Engineer: The target is an isochorismatase hydrolase from Alphaproteobacteria, with this sequence: MSLETGLLRGDLRGGCMHLCIDMQNLFGPASPWHVPWIEAILPNIVDICSQRSEETIFTRFIPPRSPDAALGAWRGYYRKWETLTLNRIDPSFIDLVDPLGDFSPPAVVLDKTVYSPWTEGFLQRYLHKRRVHTLIVSGAETDLCVLATLLGAVDRGYRVIIVHDAVCSVFDQTHDAIISLCHQRFSEQLELVCTDELIDSWR

The starting minibinder is: MSLEEKIEKLIEEIKKEYEERLPKDYGLISKKILERNFERQKRYYLKAYEKGKVSEEEALEFLERTVEMLLNAIVRSGEER

Predicted structure:
Amino acid sequence: MSLETGLLRGDLRGGCMHLCIDMQNLFGPASPWHVPWIEAILPNIVDICSQRSEETIFTRFIPPRSPDAALGAWRGYYRKWETLTLNRIDPSFIDLVDPLGDFSPPAVVLDKTVYSPWTEGFLQRYLHKRRVHTLIVSGAETDLCVLATLLGAVDRGYRVIIVHDAVCSVFDQTHDAIISLCHQRFSEQLELVCTDELIDSWR
Amino acid sequence: MSLEEKIEKLIEEIKKEYEERLPKDYGLISKKILERNFERQKRYYLKAYEKGKVSEEEALEFLERTVEMLLNAIVRSGEER
Repeated sequence: MSLETGLLRGDLRGGCMHLCIDMQNLFGPASPWHVPWIEAILPNIVDICSQRSEETIFTRFIPPRSPDAALGAWRGYYRKWETLTLNRIDPSFIDLVDPLGDFSPPAVVLDKTVYSPWTEGFLQRYLHKRRVHTLIVSGAETDLCVLATLLGAVDRGYRVIIVHDAVCSVFDQTHDAIISLCHQRFSEQLELVCTDELIDSWR
Repeated sequence: MSLEEKIEKLIEEIKKEYEERLPKDYGLISKKILERNFERQKRYYLKAYEKGKVSEEEALEFLERTVEMLLNAIVRSGEER
């Protein structure tokens, strides 16, 4: 009996890009936005990057300078989280968690100001120029920036691989719901793999 | 005892503590895949220790936390089913 998970549409070859979403100190132990699961998935992500740093894009979420600089409903959000705006945070919070920064170069770092890395347009143009057709997604948070990444990739017609032991959220229930959603609703467009399956099959 | 041996012993102790709480069906992660993940955690913290990024005590604390988080996720998955 075949499994519902794994690389259902074949091994990975050229035209693949690993998108590692928002693995930043902003979500580390020194931050009010700490996602404790980051420590648990980090070794998996390091293994992927150590083998595929040339095919890796790290995204960074960049908060606004102040609540007043935020758009619309984001203003109320950043009034609540004013201490996590650029004017207030330790500048190191924006940096990728150690040791992920060591992979850039050759990995590329892409900054974004909202959940989705697609909104500002650079990612799509970059991937198109490189003839990328398959995206491998890791990082945080499964139910926020990762979810936005997955949906935007599906809308754009990419083959999408979610590394389910290399994504995380502070909320276990919503994390599990998103993984289940991917498994049940997008079975033709999203493939769920663990890190070892990815590494073993990426030629 | 080497750090590697201490890590291996710690993982086995935690697994034994969880033994009766683990469901028969781990969900999306097979038992074999979980064991490979634990091996990756061990390699990661050994390398971090060798590079002076963590102390021996820190490596054991971080590894204990991550192994427990992985096993708790499996326990939680079984409870939801």

Analyst: Every structure and outcome here is a computed prediction, and none is confirmed by experiment.

Engineer: The first step is Q41R, in the binder's second helix. What happens?

Analyst: Predicted binding is greatly reduced. Q41 hydrogen-bonds to the backbone of target A40 and rests against target P43, whereas with arginine the model cannot place the binder reliably. The longer, charged side chain probably does not fit so close to the target's backbone. Q41 stays.

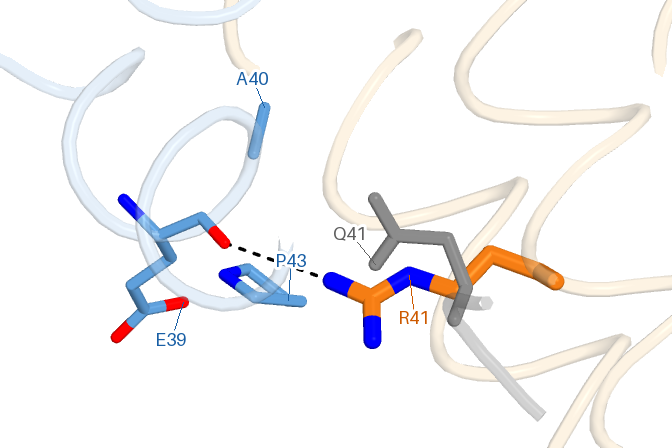
Binder mutation Q41R, with the old side chain in gray, the new one in orange, and target E39, A40 and P43 in blue. In every panel, a dashed line is a polar contact in that particular model; the discussion ignores those that don't recur across predictions.

Engineer: What about I29S, in the loop before that helix?

Analyst: It is strongly disfavored by the calculation. I29 only grazes target H164, yet the serine variant has no dependable binding position. So light a contact does not explain so large a loss.

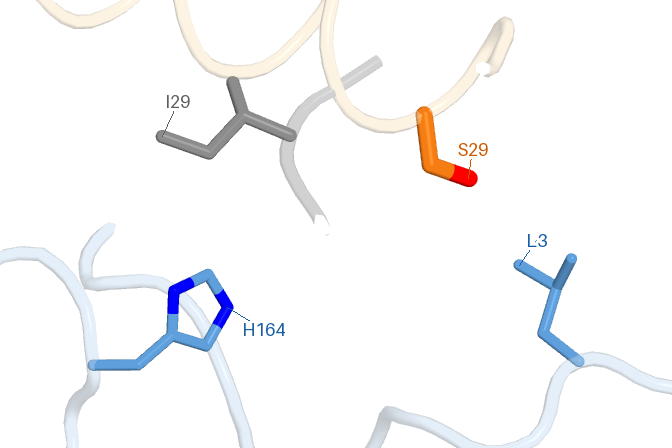
I29S, overlaid on the earlier design's pose, with target L3 and H164.

Engineer: And its neighbor in the loop, L28Y?

Analyst: That is expected to hurt. L28 brushes target T5, H164, I179, H183 and L192, and with tyrosine the binder's placement becomes uncertain. A larger ring with a polar tip may be hard to accommodate among those residues.

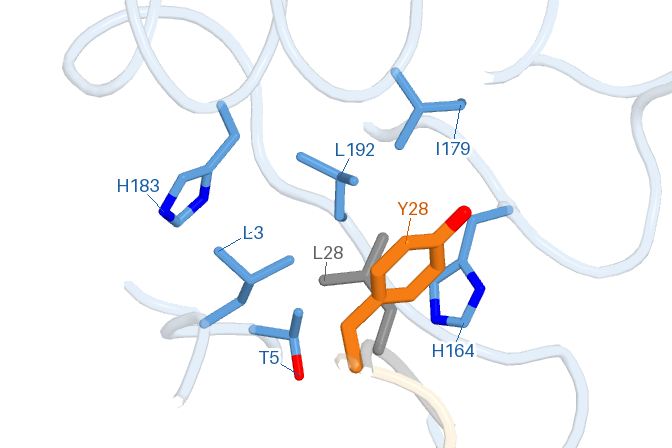
L28Y with target L3, T5, H164, I179, H183 and L192.

Engineer: How does R76E, in the third helix, fare?

Analyst: By the model, that variant is far less likely to bind. R76 lies against target D172 and forms salt bridges with both D172 and D176. Glutamate leaves no convincing complex, presumably because it turns attraction to these aspartates into repulsion.

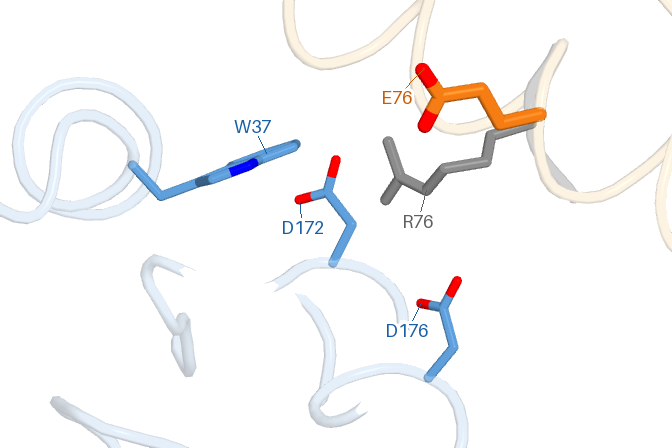
R76E, overlaid on the earlier design's pose, with target W37, D172 and D176.

Engineer: Back in the loop, what does I29T do?

Analyst: Predicted binding is essentially unchanged, so the start remains the best design so far. Threonine grazes target H164 just as isoleucine does. Both branch at the beta carbon and serine does not, which suggests that a branched shape matters here, perhaps to support the loop.

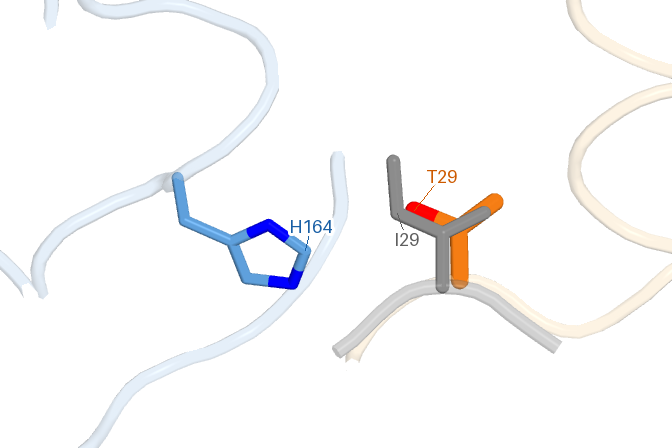
I29T with target H164.

Engineer: What about Y45K, in the second helix?

Analyst: It is expected to hurt badly. Y45 makes only glancing contact with target E39, and although lysine might seem a natural partner for glutamate, the model finds no reliable arrangement for the variant. The contacts do not account for this.

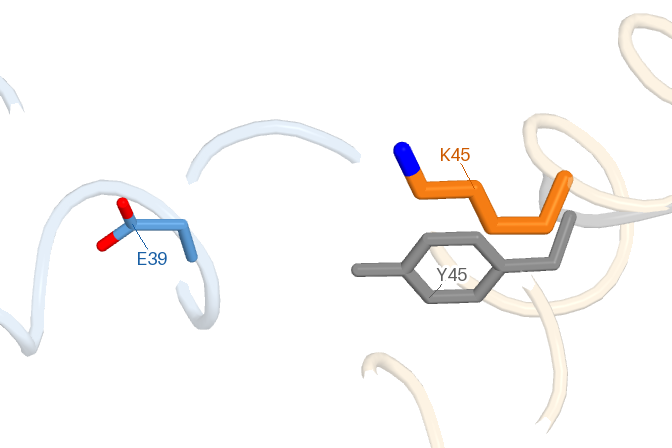
Y45K, overlaid on the earlier design's pose, with target E39.

Engineer: How does the third helix take L70K?

Analyst: The calculation disfavors it heavily. L70 sits against the ring of target W37, and with lysine the binder has no clear docking position. The likely cost is putting a charge where a nonpolar side chain covers an aromatic surface.

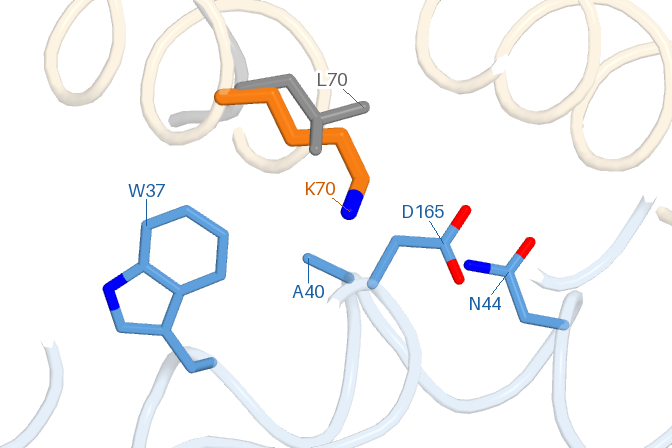
L70K, overlaid on the earlier design's pose, with target W37, A40, N44 and D165.

Engineer: The next step is R43K, in the second helix. What is the result?

Analyst: Predicted binding is reduced. R43 forms a salt bridge with target D47, and the lysine variant cannot be placed with confidence despite keeping the charge. Arginine's longer reach and broad, hydrogen-bonding tip may be what this pairing needs.

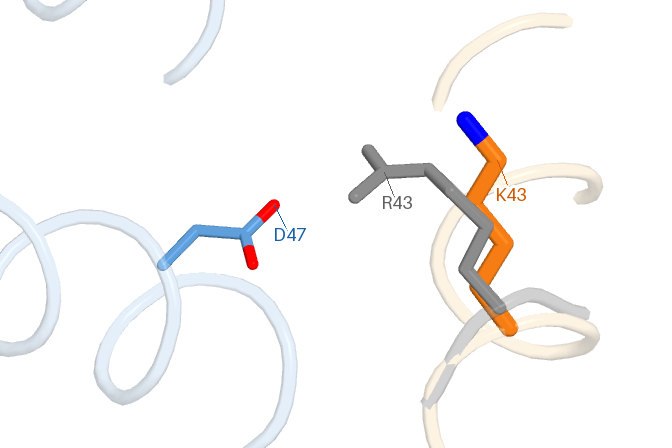
R43K with target D47.

Engineer: And T66N, in the third helix?

Analyst: This one is expected to help, and it gives the best design so far. T66 leans on target E39 and A40, while asparagine keeps the A40 contact. Elsewhere, binder R65 gains a salt bridge to target E39, and binder L28 and I29 settle against target H164. The benefit may therefore come from small adjustments across the interface.

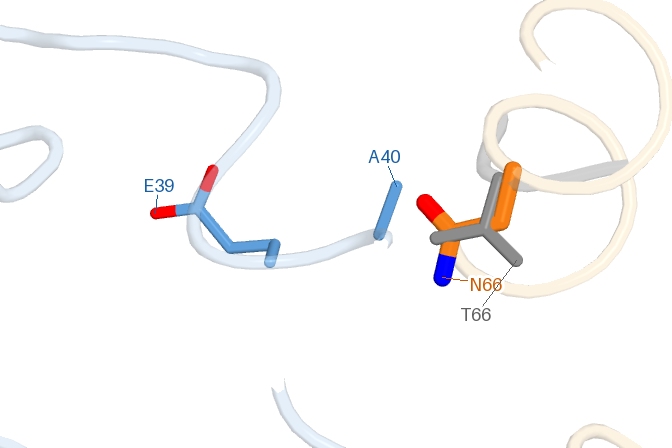
T66N with target E39 and A40.

Engineer: With N66 in place, what does R76Y do?

Analyst: Predicted binding drops sharply, and no trustworthy complex emerges. Tyrosine cannot replace arginine's salt bridges to target D172 and D176. Since a neutral and an acidic replacement both fare poorly, positive charge appears to be what counts here.

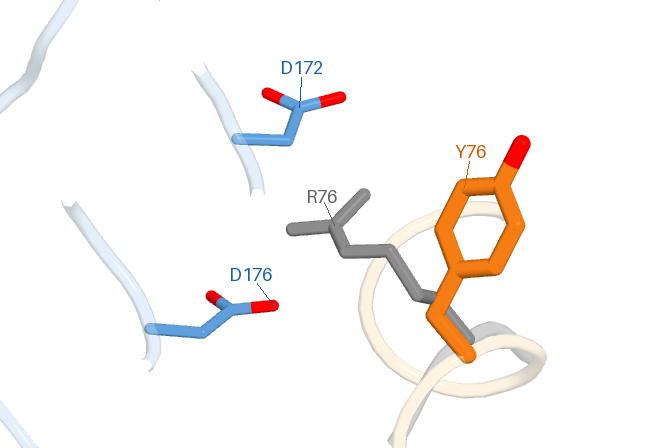
R76Y, overlaid on the earlier design's pose, with target D172 and D176.

Engineer: What about S77R, one position along?

Analyst: The binder becomes far more likely to bind, by the model. S77 has no steady contact with the target, but arginine forms a salt bridge with target D176, plausibly complementing the acidic patch more fully. Binder N37 also gains a hydrogen bond to target D165, while binder I29 loses its packing on target H164 and binder R36 its salt bridge to target D200. T66N+S77R is now the best design so far.

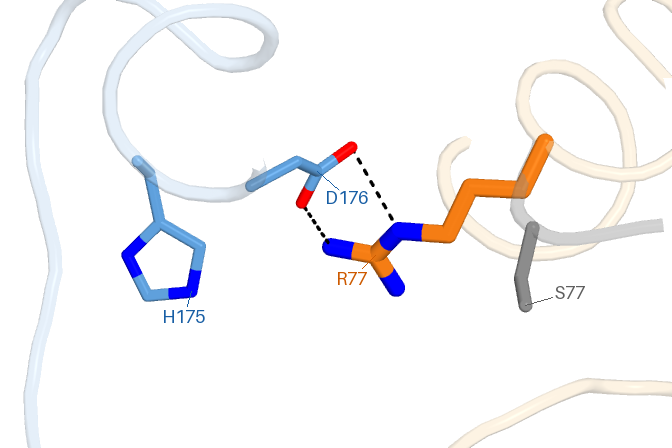
S77R with target H175 and D176.

Engineer: How does N37R, in the second helix, compare with that?

Analyst: It is strongly disfavored by the calculation. N37 hydrogen-bonds to target N44 and D165, whereas arginine bonds only to the backbone of D165. The binder shifts, and its R40 and R76 lose their packing against target T195 and D172, respectively. Arginine seems too long for this spot.

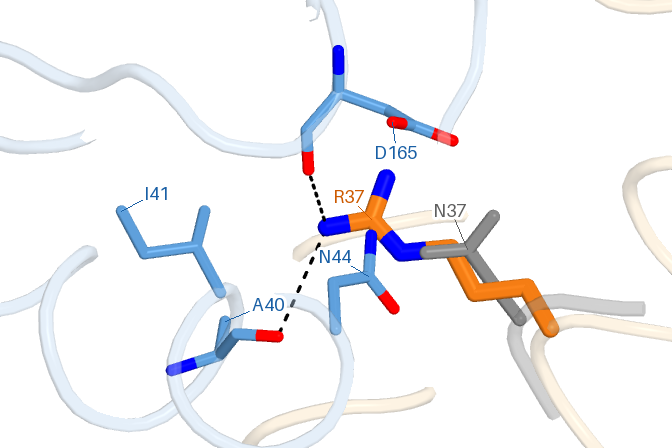
N37R with target A40, I41, N44 and D165.

Engineer: And Y44I, further along the same helix?

Analyst: That is expected to hurt a great deal. In the best design so far, Y44 spreads across target L42, P43, V46 and P99, and with isoleucine the binder's position is unresolved. Isoleucine is nonpolar but probably cannot cover this patch as a broad ring does.

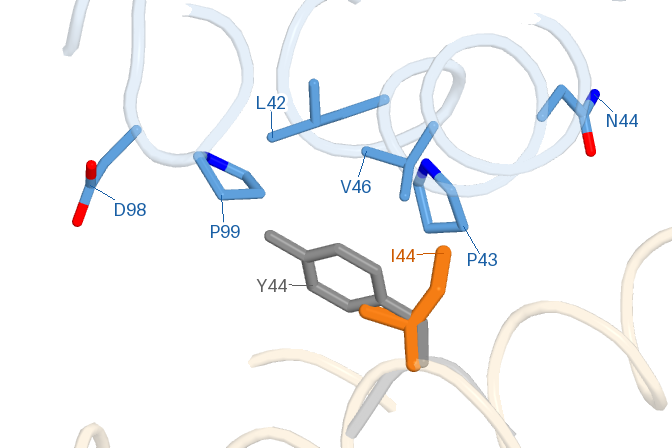
Y44I, overlaid on the earlier design's pose, with target L42, P43, N44, V46, D98 and P99.

Engineer: Returning to the third helix, what about L70I?

Analyst: The calculation favors it, making T66N+L70I+S77R the best design so far. Isoleucine rests on target W37 as leucine does. Binder R36 regains its salt bridge to target D200, although binder N37 loses its hydrogen bonds to target N44 and D165. Unlike lysine, isoleucine keeps the site nonpolar, and its different branching may seat the helix better.

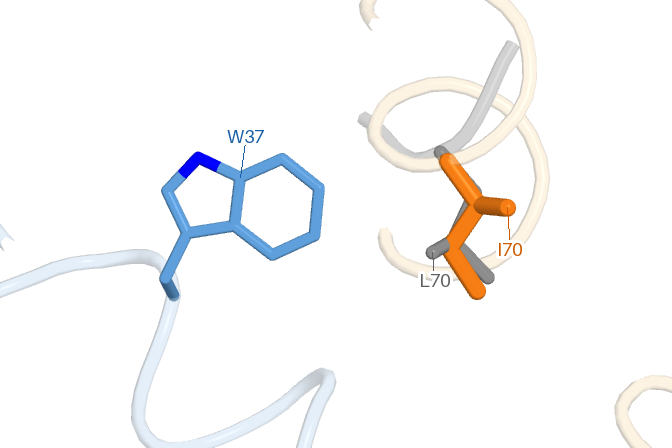
L70I with target W37.

Engineer: What does R40K do in the second helix?

Analyst: By the model, the variant is much less likely to bind. Lysine keeps arginine's hydrogen bond to target N44, its packing on D47 and its salt bridges to D47 and D196, but no longer lies against P43 and N44. Binder R43 also loses its salt bridge to target D47. Arginine's flat tip apparently supplies a fit that charge alone cannot, and R40 stays.

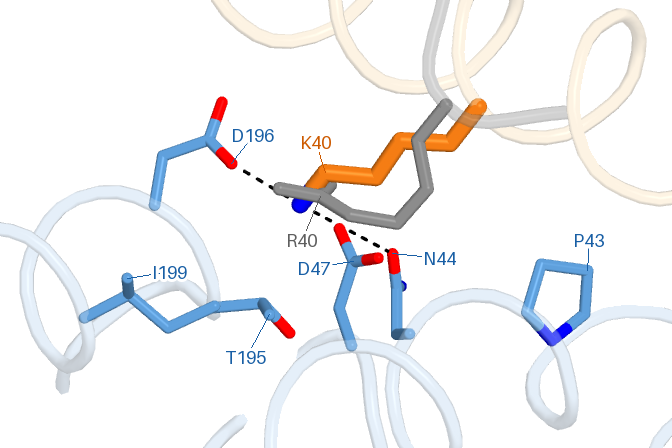
R40K with target P43, N44, D47, T195, D196 and I199.

Engineer: And I33S, near the beginning of that helix?

Analyst: Predicted binding is improved, so the mutation is carried forward. Serine keeps isoleucine's contact with target C194 and adds a hydrogen bond to target D196, while binder I29 also comes to rest on C194. In exchange, binder L28 loses its packing on target H164, and binder R40 and R65 lose their salt bridges to target D196 and E39, respectively. A small hydroxyl side chain probably suits the nearby aspartate better than a bulky nonpolar one.

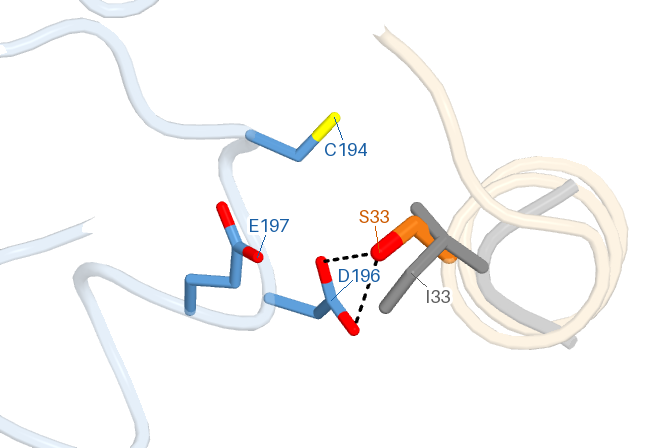
I33S with target C194, D196 and E197.

Engineer: What about E8K, in the first helix?

Analyst: Predicted binding stays about level, and the mutation is not kept. Neither glutamate nor lysine has a steady contact with the target, which is probably why reversing the charge matters so little.

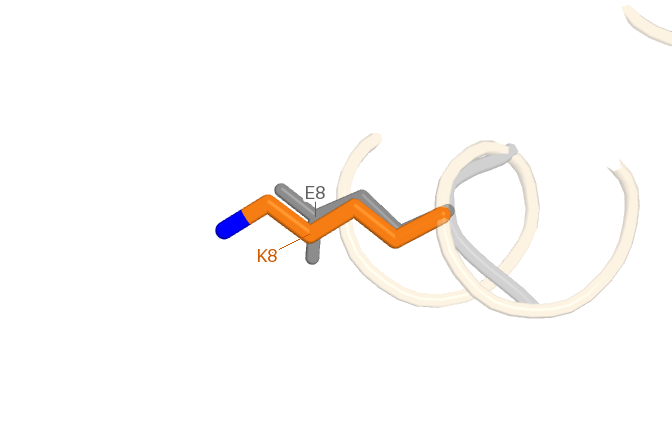
E8K, with no target residue near enough to be drawn.

Engineer: Which design is best overall?

Analyst: It is I33S+T66N+L70I+S77R, which has a confidently predicted interface and, by the model, is far more likely to bind than the start. Its sequence is: MSLEEKIEKLIEEIKKEYEERLPKDYGLISKKSLERNFERQKRYYLKAYEKGKVSEEEALEFLERNVEMILNAIVRRGEER

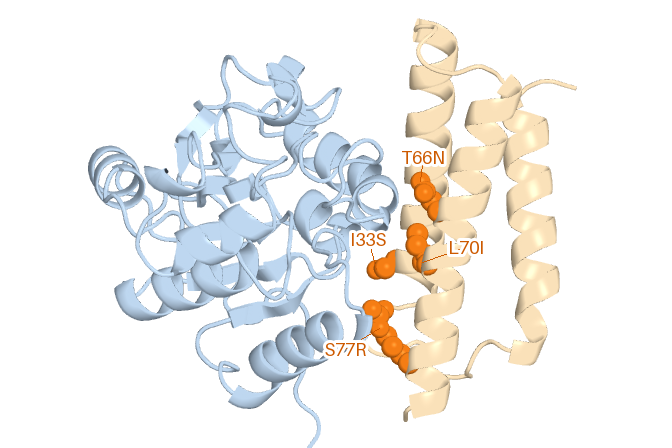
The whole final complex, with the target in pale blue, the binder in pale orange and the side chains that differ from the start as orange spheres.

Engineer: So what does this target want from a binder?

Analyst: The predictions favor arginines facing its acidic residues: binder R76 and R77 at the target's D172 and D176 patch, and binder R40 and R43 at target D47. Binder R36 pairs with target D196 and D200, though no mutation tests it.

They also favor nonpolar cover of a suitable shape, with binder Y44's ring over target L42, P43, V46 and P99, and binder I70, alongside M69 and A73, on target W37. Modest, neutral polar side chains suit the hydrogen-bonding sites. In the final design, binder Q41 and N66 bond to the backbone of target A40 and E39, respectively, and binder S33 bonds to target D196. In the binder's loop, the model prefers leucine to tyrosine at 28, and a beta-branched residue to serine at 29.

On the binder, the predictions argue against removing the positive charge at 76, swapping arginine for lysine at 40 or 43, and introducing arginine at 37 or 41. They likewise disfavor lysine at 45 or 70 and the loss of the ring at 44.